# Side-chain swaps in a minibinder against a VWFA domain-containing protein

The target is a VWFA domain-containing protein from Oscillatoriales.

Target sequence: MDSLLEGGAAIQQRDYTLIIDKSKDMYLPDSAIGKSPWELMQESVIKLATECEKLDLDGLTVYLFSDYFKRYDQVTSADLVHIFLENQPSGKTNLADALKDAIDNYFERRALNIAKPNGETILVVTAGEIEDPERVKDIIIFAANNLQQDEELGISLIQVGNKPEVTQFFQLLDNGLQTIGARFDICNTVTIEDLENMNLTDVFINAIFS

Starting binder: SLEAARAAWEAVQGETFAVTMKIDDYLDRHGGYGDPDDPEYARLMKENAKITARLHPVHSAFMRLNMAQ

Predicted starting complex, target first:
């Protein structure tokens, strides 16, 4: 029987990584609300990053991705404000390269015995239709199959906007990977609207246990 | 106020997307190439620099208030 960590304890002593979409789809208006995903994302993600910063005092790892990714280490929420200002949405939604780098980074830190004792949460924020979704699936299945425990790595998929192709793909990652070979169910889904209405502590708990 | 700062930021942010759309349209018509010697492209780059300079203060003002929540 596994010793069950209380939810509040499990989100402490944990590393946090944000993977943020800056593709062309981020500047296209959402017809339902009259503003772009890039606008919607920045307000909420800054608040999310502020809470992550409280939980991971060493700072965050942040990826911005489109055709390629940029990785920023030891990022504060104030740094993230400047990072958003430096970046203009453009290009395609190549999540796979950024996600692979984030997962490889975690496993490298684990191998060097410098990962936090409670593991890592990766938060993916995207609006765009994802390039090469089969490669994203393979990367996540590989990660799940190299974990010692389910709670060691969690991936929270945060959808900005309402594209049904994104919703359907996220539902597959959340609910379907164990049927096609993943040892653990490591993904959960949240919309940016749900994020705005939820207690952020619950978002972090759900990334581990849901 | 936070709402006034948000509105000011979002207005300028929206203008940046209009410029981005023009640049994307130019690139689509020219095989992905932005020719620095083409007057149309040079004008778009100048427009982009001007709107970016206007974005900085409204973005900073909003984010400062948003982070103080």
């Amino acid at each position: 029987m596994d010793s069950l960590l209380e939810g509040g304890a499990a989100i402490q002593q944990r590393d946090y990584t944000l993977i943020i979409d800056k593709s062309k789809d981020m500047y296209l208006p959402d017809s339902a609300i009259g503003k772009s995903p890039w606008e919607l994302m920045q307000e909420s993600v800054i608040k999310l990053a502020t809470e992550c910063e409280k939980l991971d005092l060493d700072g965050l790892t942040v990826y911005l991705f489109s055709d390629y990714f940029k990785r920023y280490d030891q990022v504060t929420s104030a740094d993230l404000v400047h990072i958003f200002l430096e970046n203009q949405p453009s290009g395609k939604t190549n999540l796979a390269d950024a996600l692979k780098d984030a997962i490889d980074n975690y496993f490298e830190r684990r191998a060097l015995n410098i990962a936090k004792p409670n593991g890592e949460t990766i938060l993916v924020v995207t609006a765009g239709e994802i390039e090469d979704p089969e490669r994203v699936k393979d990367i996540i299945i590989f990660a799940a199959n190299n974990l010692q425990q389910d709670e060691e790595l969690g991936i929270s998929l945060i959808q900005v906007g309402n594209k049904p192709e994104v919703t359907q793909f996220f539902q597959l990652l959340d609910n379907g990977l164990q049927t096609i070979g993943a040892r653990f169910d490591i993904c959960n889904t949240v919309t940016i609207e749900d994020l705005e209405n939820m207690n952020l502590t619950d978002v972090f708990i759900n990334a581990i246990f849901s | 106020s936070l709402e006034a700062a948000r509105a000011a930021w979002e207005a300028v942010q929206g203008e940046t997307f209009a410029v981005t759309m023009k640049i994307d349209d130019y690139l689509d018509r020219h095989g992905g190439y932005g020719d620095p010697d083409d007057p149309e492209y040079a004008r778009l780059m100048k427009e982009n620099a001007k709107i970016t300079a206007r974005l900085h203060p409204v973005h900073s003002a909003f984010m400062r208030l948003n982070m103080a929540q």

None of these binders has been made or tested, so all structures and binding effects are predictions.

## The surface around target E39 and E43

Q: We swap Q to R at binder position 13, in the first helix, where glutamine rests against target E39. What binding do we expect relative to the incumbent, the best design so far, which for now is the start?

A: Likely much impaired, so the start stays. The mutant has no reliable bound arrangement to inspect. A nearby glutamate apparently does not guarantee a home for a long, positive side chain.

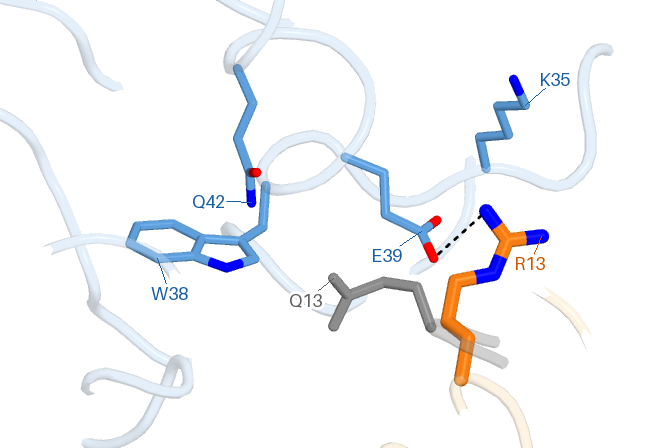
Q to R at position 13 beside target K35, W38, E39 and Q42, with the old side chain gray, the new one orange and target residues blue. Throughout, dashed lines are the polar contacts of just the one model drawn; the text goes by what most predictions agree on, which may be fewer bonds.

Q: Binder N66, in the second helix, hydrogen-bonds to the backbone of target E43 and touches K47. Does N to F at position 66 strengthen predicted binding?

A: Yes, stronger binding is predicted, and this mutant becomes the incumbent. The ring lies against target E43, I46 and K47. Covering isoleucine and the carbon stems of two charged residues probably repays the lost hydrogen bond.

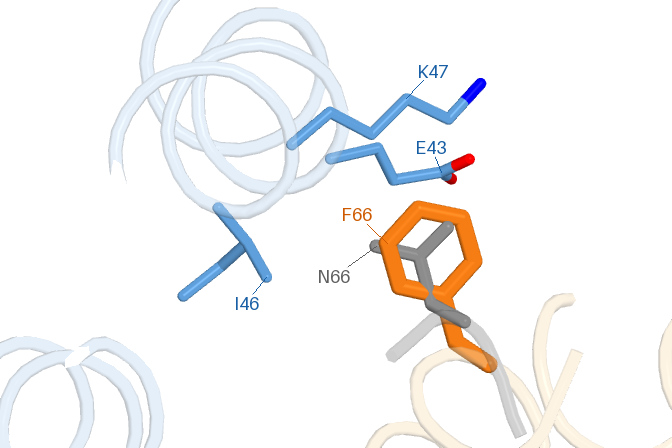
N to F at position 66, with target E43, I46 and K47.

Q: Now take E to W at position 10, D to A at 24 and N to D at 48. Binder E10 forms a salt bridge with target K35 near the acidic E39 and E43, while binder D24 and N48 hydrogen-bond to target Y27 and Q88, respectively. True or false: this mutant is expected to bind less tightly than the incumbent.

A: True, as modelled, and it is set aside. The tryptophan reaches target K35, E39 and L40, but the salt bridge and both hydrogen bonds disappear. Those losses may outweigh the added packing.

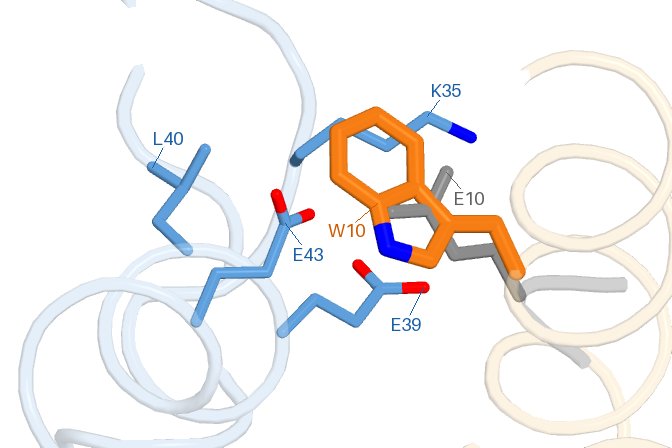
E to W at position 10, with target K35, E39, L40 and E43.

Q: Consider Q to Y at position 13, H to L at 56 and F to R at 66. On the target, the glutamine touches W38 and E39, the histidine L85, and the phenylalanine E43, I46 and K47. Is this mutant computed to be affinity-enhancing, affinity-reducing or neutral?

A: Strongly affinity-reducing, by prediction, so the incumbent holds. The binder docks differently, with its tyrosine at target Y72 and D73 and its leucine at target D104, N105 and E108. Changing contacts on both helices may undo the original fit.

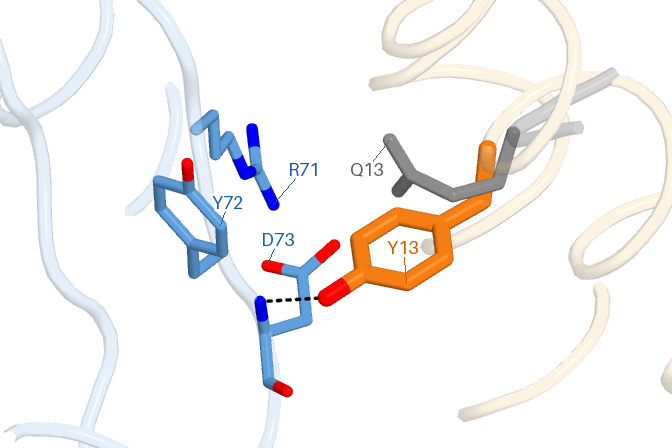
Q to Y at position 13 near target R71, Y72 and D73, with the old binder laid onto the new pose.

Q: Is weaker binding expected from Q to F at position 13 alone, replacing the glutamine that meets target W38 and E39?

A: Yes, much weaker binding is predicted, and glutamine stays. The new ring touches target Y27, S36, W38 and E39, while binder F17 loses target W38 and P89. The two rings may compete for one surface. Together with the arginine result, this suggests a site particular about shape and polarity.

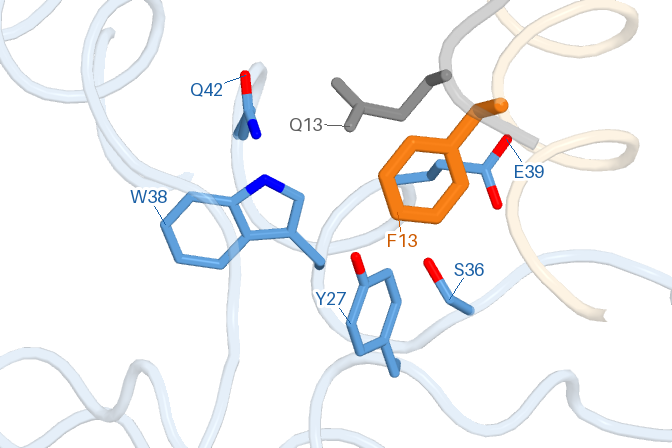
Q to F at position 13, with target Y27, S36, W38, E39 and Q42.

## The patch at target V81 and L85

Q: We combine E to A at position 10, D to N at 24 and H to E at 59. The glutamate pairs with target K35, the aspartate bonds to target Y27, and the histidine bonds to target Q42 while touching V81 and L85. What is the expected outcome?

A: Binding is likely far poorer, and nothing carries forward. No dependable complex emerges. A negative charge beside valine and leucine could be costly, but that swap is not tried alone.

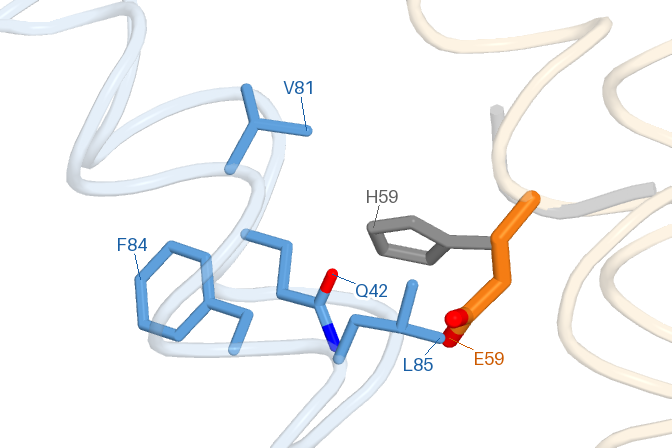
H to E at position 59, overlaid on the earlier design's pose, with target Q42, V81, F84 and L85.

Q: Binder L55 sits against target L85, and binder M63 against target Q42, I46 and V81. Does L to Y at position 55, with M to H at 63, bring stronger modelled binding?

A: No, predicted binding weakens sharply, and the incumbent remains. The mutant cannot be placed with confidence. Both swaps put more polar rings where aliphatic chains met a largely greasy surface, which may spoil the fit.

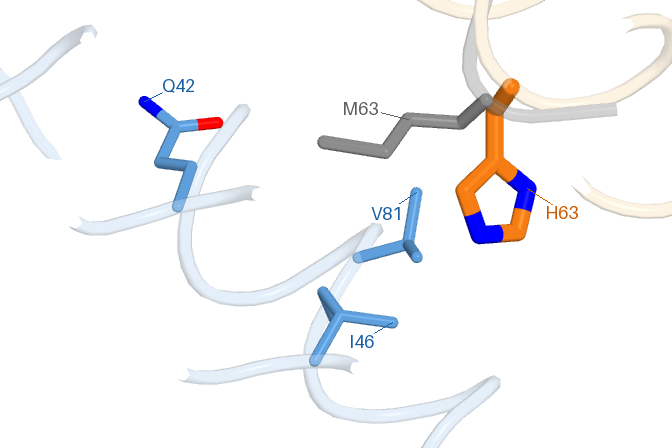
M to H at position 63, overlaid on the earlier design's pose, with target Q42, I46 and V81.

## The target face from Y27 to E43

Q: Next come E to Q at position 10 and T to L at 20. The glutamate pairs with target K35 but lies near E39 and E43, and the threonine touches target Y27. True or false: this mutant is expected to bind less tightly.

A: False; it is predicted to bind more tightly, and both swaps join F66 in the incumbent. Binder Q10 still touches target E39, binder L20 spans target Y27 and Q88, and binder D24 trades its hydrogen bond to target Y27 for a salt bridge with target K24. Less charge repulsion, better hydrophobic cover or both could explain the gain.

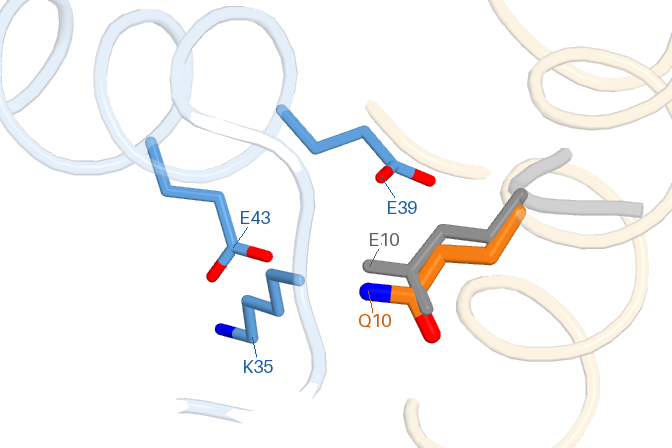
E to Q at position 10, with target K35, E39 and E43.

Q: How should we classify R to Y at position 6, Q to K at 13 and F to H at 62? The arginine forms a salt bridge with target E43, the glutamine touches target E39, and the phenylalanine leans on target E43.

A: As greatly affinity-reducing in the prediction, so we drop it. With no trustworthy bound structure, contacts cannot explain the result, though lysine at position 13 recalls the earlier arginine.

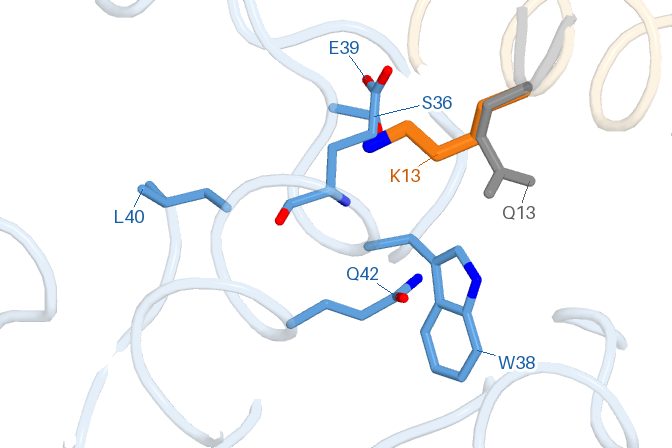
Q to K at position 13, overlaid on the earlier design's pose, with target S36, W38, E39, L40 and Q42.

Q: Binder Q13 meets target E39, and binder L55 meets target L85. Would poorer binding be expected from Q to V at position 13 with L to Y at 55?

A: Yes, far poorer binding is expected, and neither swap is kept. Valine touches target Y27 and E39, while tyrosine leaves target L85 and hydrogen-bonds to W38. Binder N48 and T52 both lose their bonds to target Q88, suggesting that the second helix sits less well.

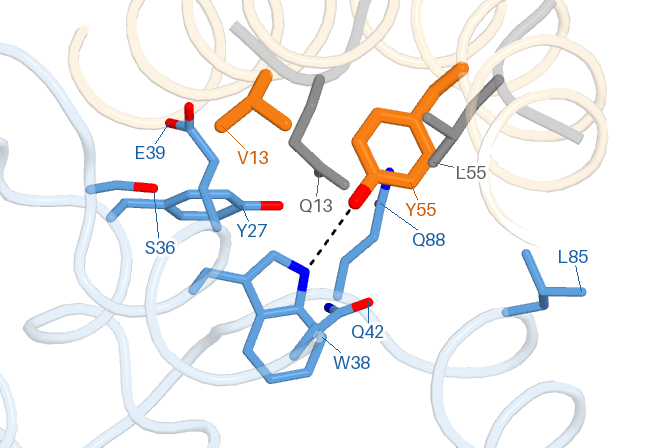
Q to V at position 13 and L to Y at 55, with target Y27, S36, W38, E39, Q42, L85 and Q88.

Q: Take W to T at position 9, Q to M at 13 and F to Y at 62. On the target, the tryptophan covers E39, Q42 and E43, the glutamine touches E39, and the phenylalanine touches E43. What should we expect?

A: Binding is likely severely impaired, leaving the incumbent in place. Methionine keeps the contact with target E39 and tyrosine adds a hydrogen bond to target E43, but threonine makes no lasting contact. Losing the broad indole ring is a plausible cost, as is losing the amide at position 13.

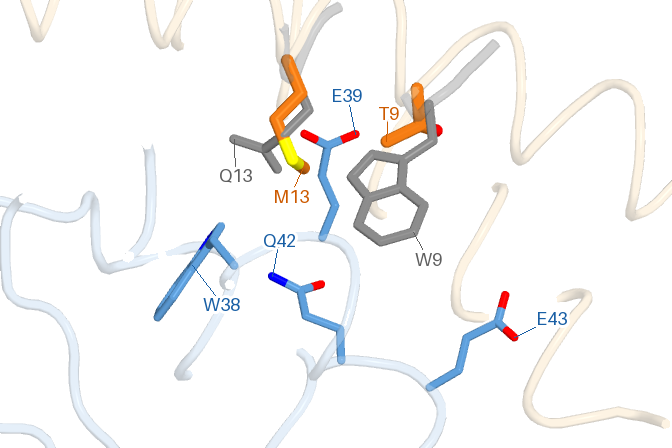
Q to M at position 13 and W to T at 9, with target W38, E39, Q42 and E43.

## Around target L85 and Q88

Q: Binder N48 and T52 hydrogen-bond to target Q88, and binder S60 only grazes target L85. Do N to E at position 48, T to H at 52 and S to F at 60 strengthen predicted binding?

A: Yes, computed binding is stronger, and all three enter the incumbent. Glutamate makes no persistent contact, histidine meets target L85, and phenylalanine covers target V81, H82 and L85. Binder Q13 now bonds to target Q88. The added nonpolar cover is an attractive explanation, although no mutant isolates it.

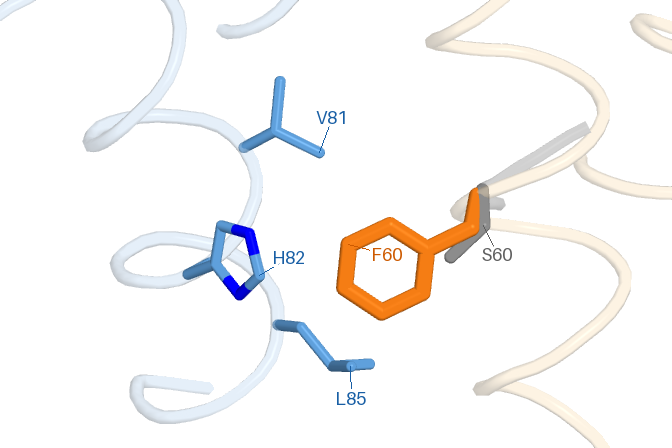
S to F at position 60, with target V81, H82 and L85.

Q: We swap L to K at position 55, where leucine rests on target L85. True or false: modelled binding is less tight than the incumbent's.

A: True, by a wide predicted margin, so leucine stays. No convincing docking is found. This spot probably needs a nonpolar partner for target L85, which would also fit both mutants carrying tyrosine here.

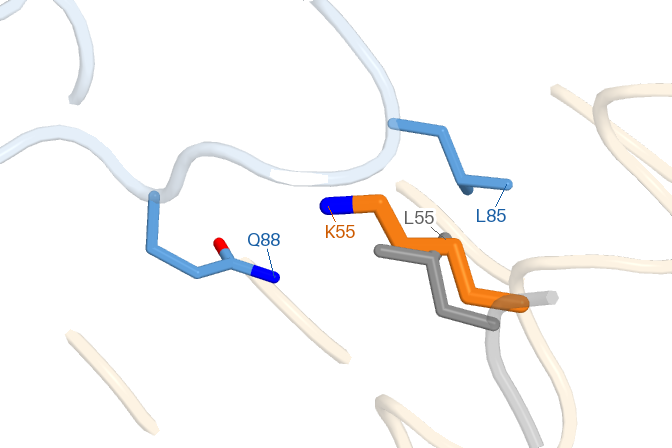
L to K at position 55, overlaid on the earlier design's pose, with target L85 and Q88.

## The rings of target Y27, W38 and P89

Q: Binder F17 nestles among target Y27, S36, W38 and P89. Does F to D at position 17 count as enhancing, reducing or neutral?

A: Predicted affinity is greatly reduced, and phenylalanine is retained. Of those partners, aspartate keeps only Y27, and it brings negative charge near target E39. Lost ring packing and added repulsion probably act together.

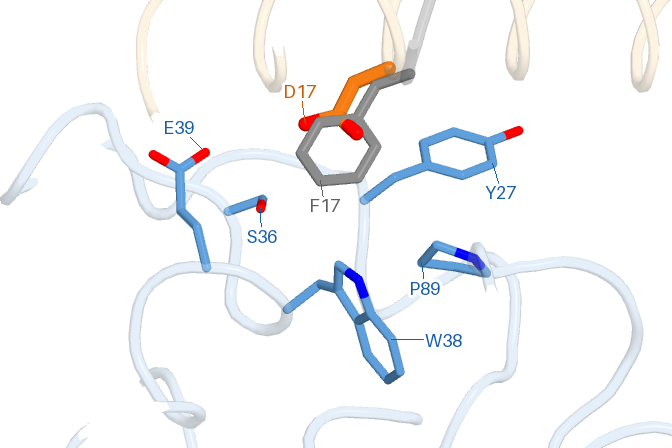
F to D at position 17, with target Y27, S36, W38, E39 and P89.

Q: Binder R6 pairs with target E43 near the positive K35, and binder L20 touches target Y27 and P89. Is weaker binding expected from R to M at position 6 with L to Y at 20?

A: Yes, a large drop is predicted, and the incumbent stands. Methionine touches target K35 but cannot form a salt bridge, and tyrosine contacts target Q88 in place of leucine's partners. Binder F17 also loses target S36 and W38, so the harm may extend beyond the swapped sites.

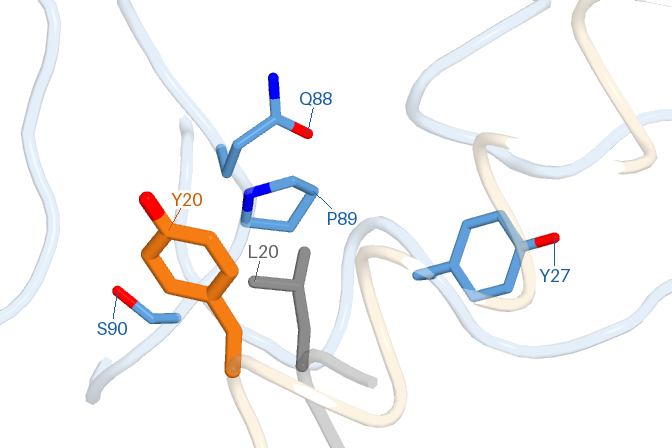
L to Y at position 20, with target Y27, Q88, P89 and S90.

## The charged flanks at target K24 and E43

Q: Consider R to Y at position 6, D to H at 24 and F to L at 62. The arginine and aspartate form salt bridges with target E43 and K24, respectively, and the phenylalanine lies on target E43. What is the expected outcome?

A: Binding is predicted to be much weaker, and the swaps are discarded. The bound geometry is uncertain. Removing the charges behind both salt bridges may matter, but cannot be separated from losing the ring.

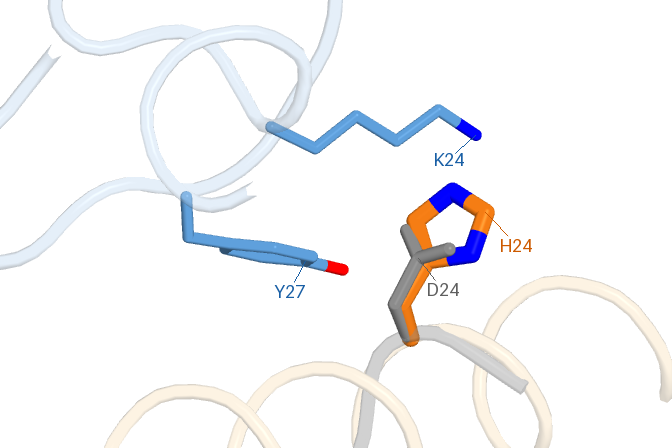
D to H at position 24, overlaid on the earlier design's pose, with target K24 and Y27.

Q: Binder Q13 touches target E39 and bonds to Q88, while binder F66 covers target E43, I46 and K47. Does Q to S at position 13, with F to W at 66, tighten computed binding?

A: No, modelled binding falls steeply, and the incumbent is unchanged. The mutant finds no well-defined placement. Serine may be too short to stand in for glutamine, or tryptophan too bulky for its site.

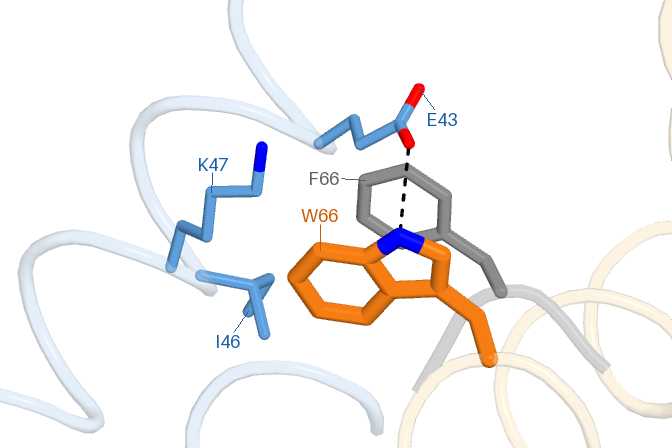
F to W at position 66, overlaid on the earlier design's pose, with target E43, I46 and K47.

## The whole interface

The best design carries E to Q at position 10, T to L at 20, N to E at 48, T to H at 52, S to F at 60 and N to F at 66. It is predicted to bind far better than the start, with a confidently modelled interface.

Its sequence: SLEAARAAWQAVQGETFAVLMKIDDYLDRHGGYGDPDDPEYARLMKEEAKIHARLHPVHFAFMRLFMAQ

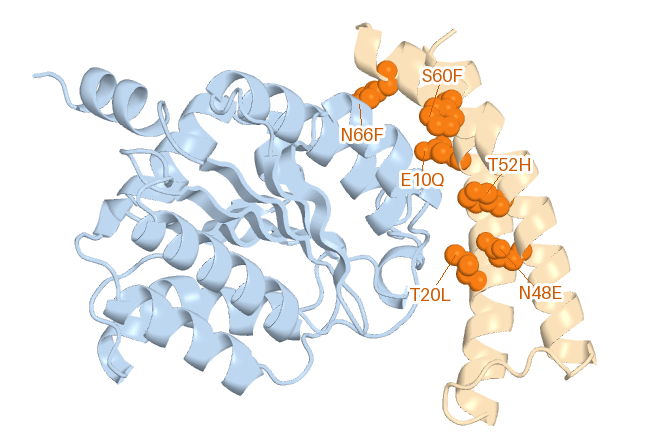
The whole final complex, with the target pale blue, the binder pale orange and side chains that differ from the start as orange spheres.

What does this target want? On the binder's first helix, the predictions favor phenylalanine at 17 against target Y27, W38 and P89, and glutamine at 13 between target E39 and Q88. Every mutant replacing that glutamine fares far worse, though only arginine and phenylalanine are tried alone. Neutral Q10 and nonpolar L20 are favored as a pair. The support for keeping binder W9 and the salt bridges from binder R6 and D24 comes only from combined swaps.

On the second helix, the predictions favor hydrophobic cover: leucine at 55 on target L85, and phenylalanine at 66 over target E43, I46 and K47. Combined swaps also support binder H59, F60 and M63 around target V81, and binder F62 on target E43.

The predictions argue against charges at binder positions 17 and 55, against long positive side chains or rings at 13, and against gaining a new contact at the price of a neighbor's packing.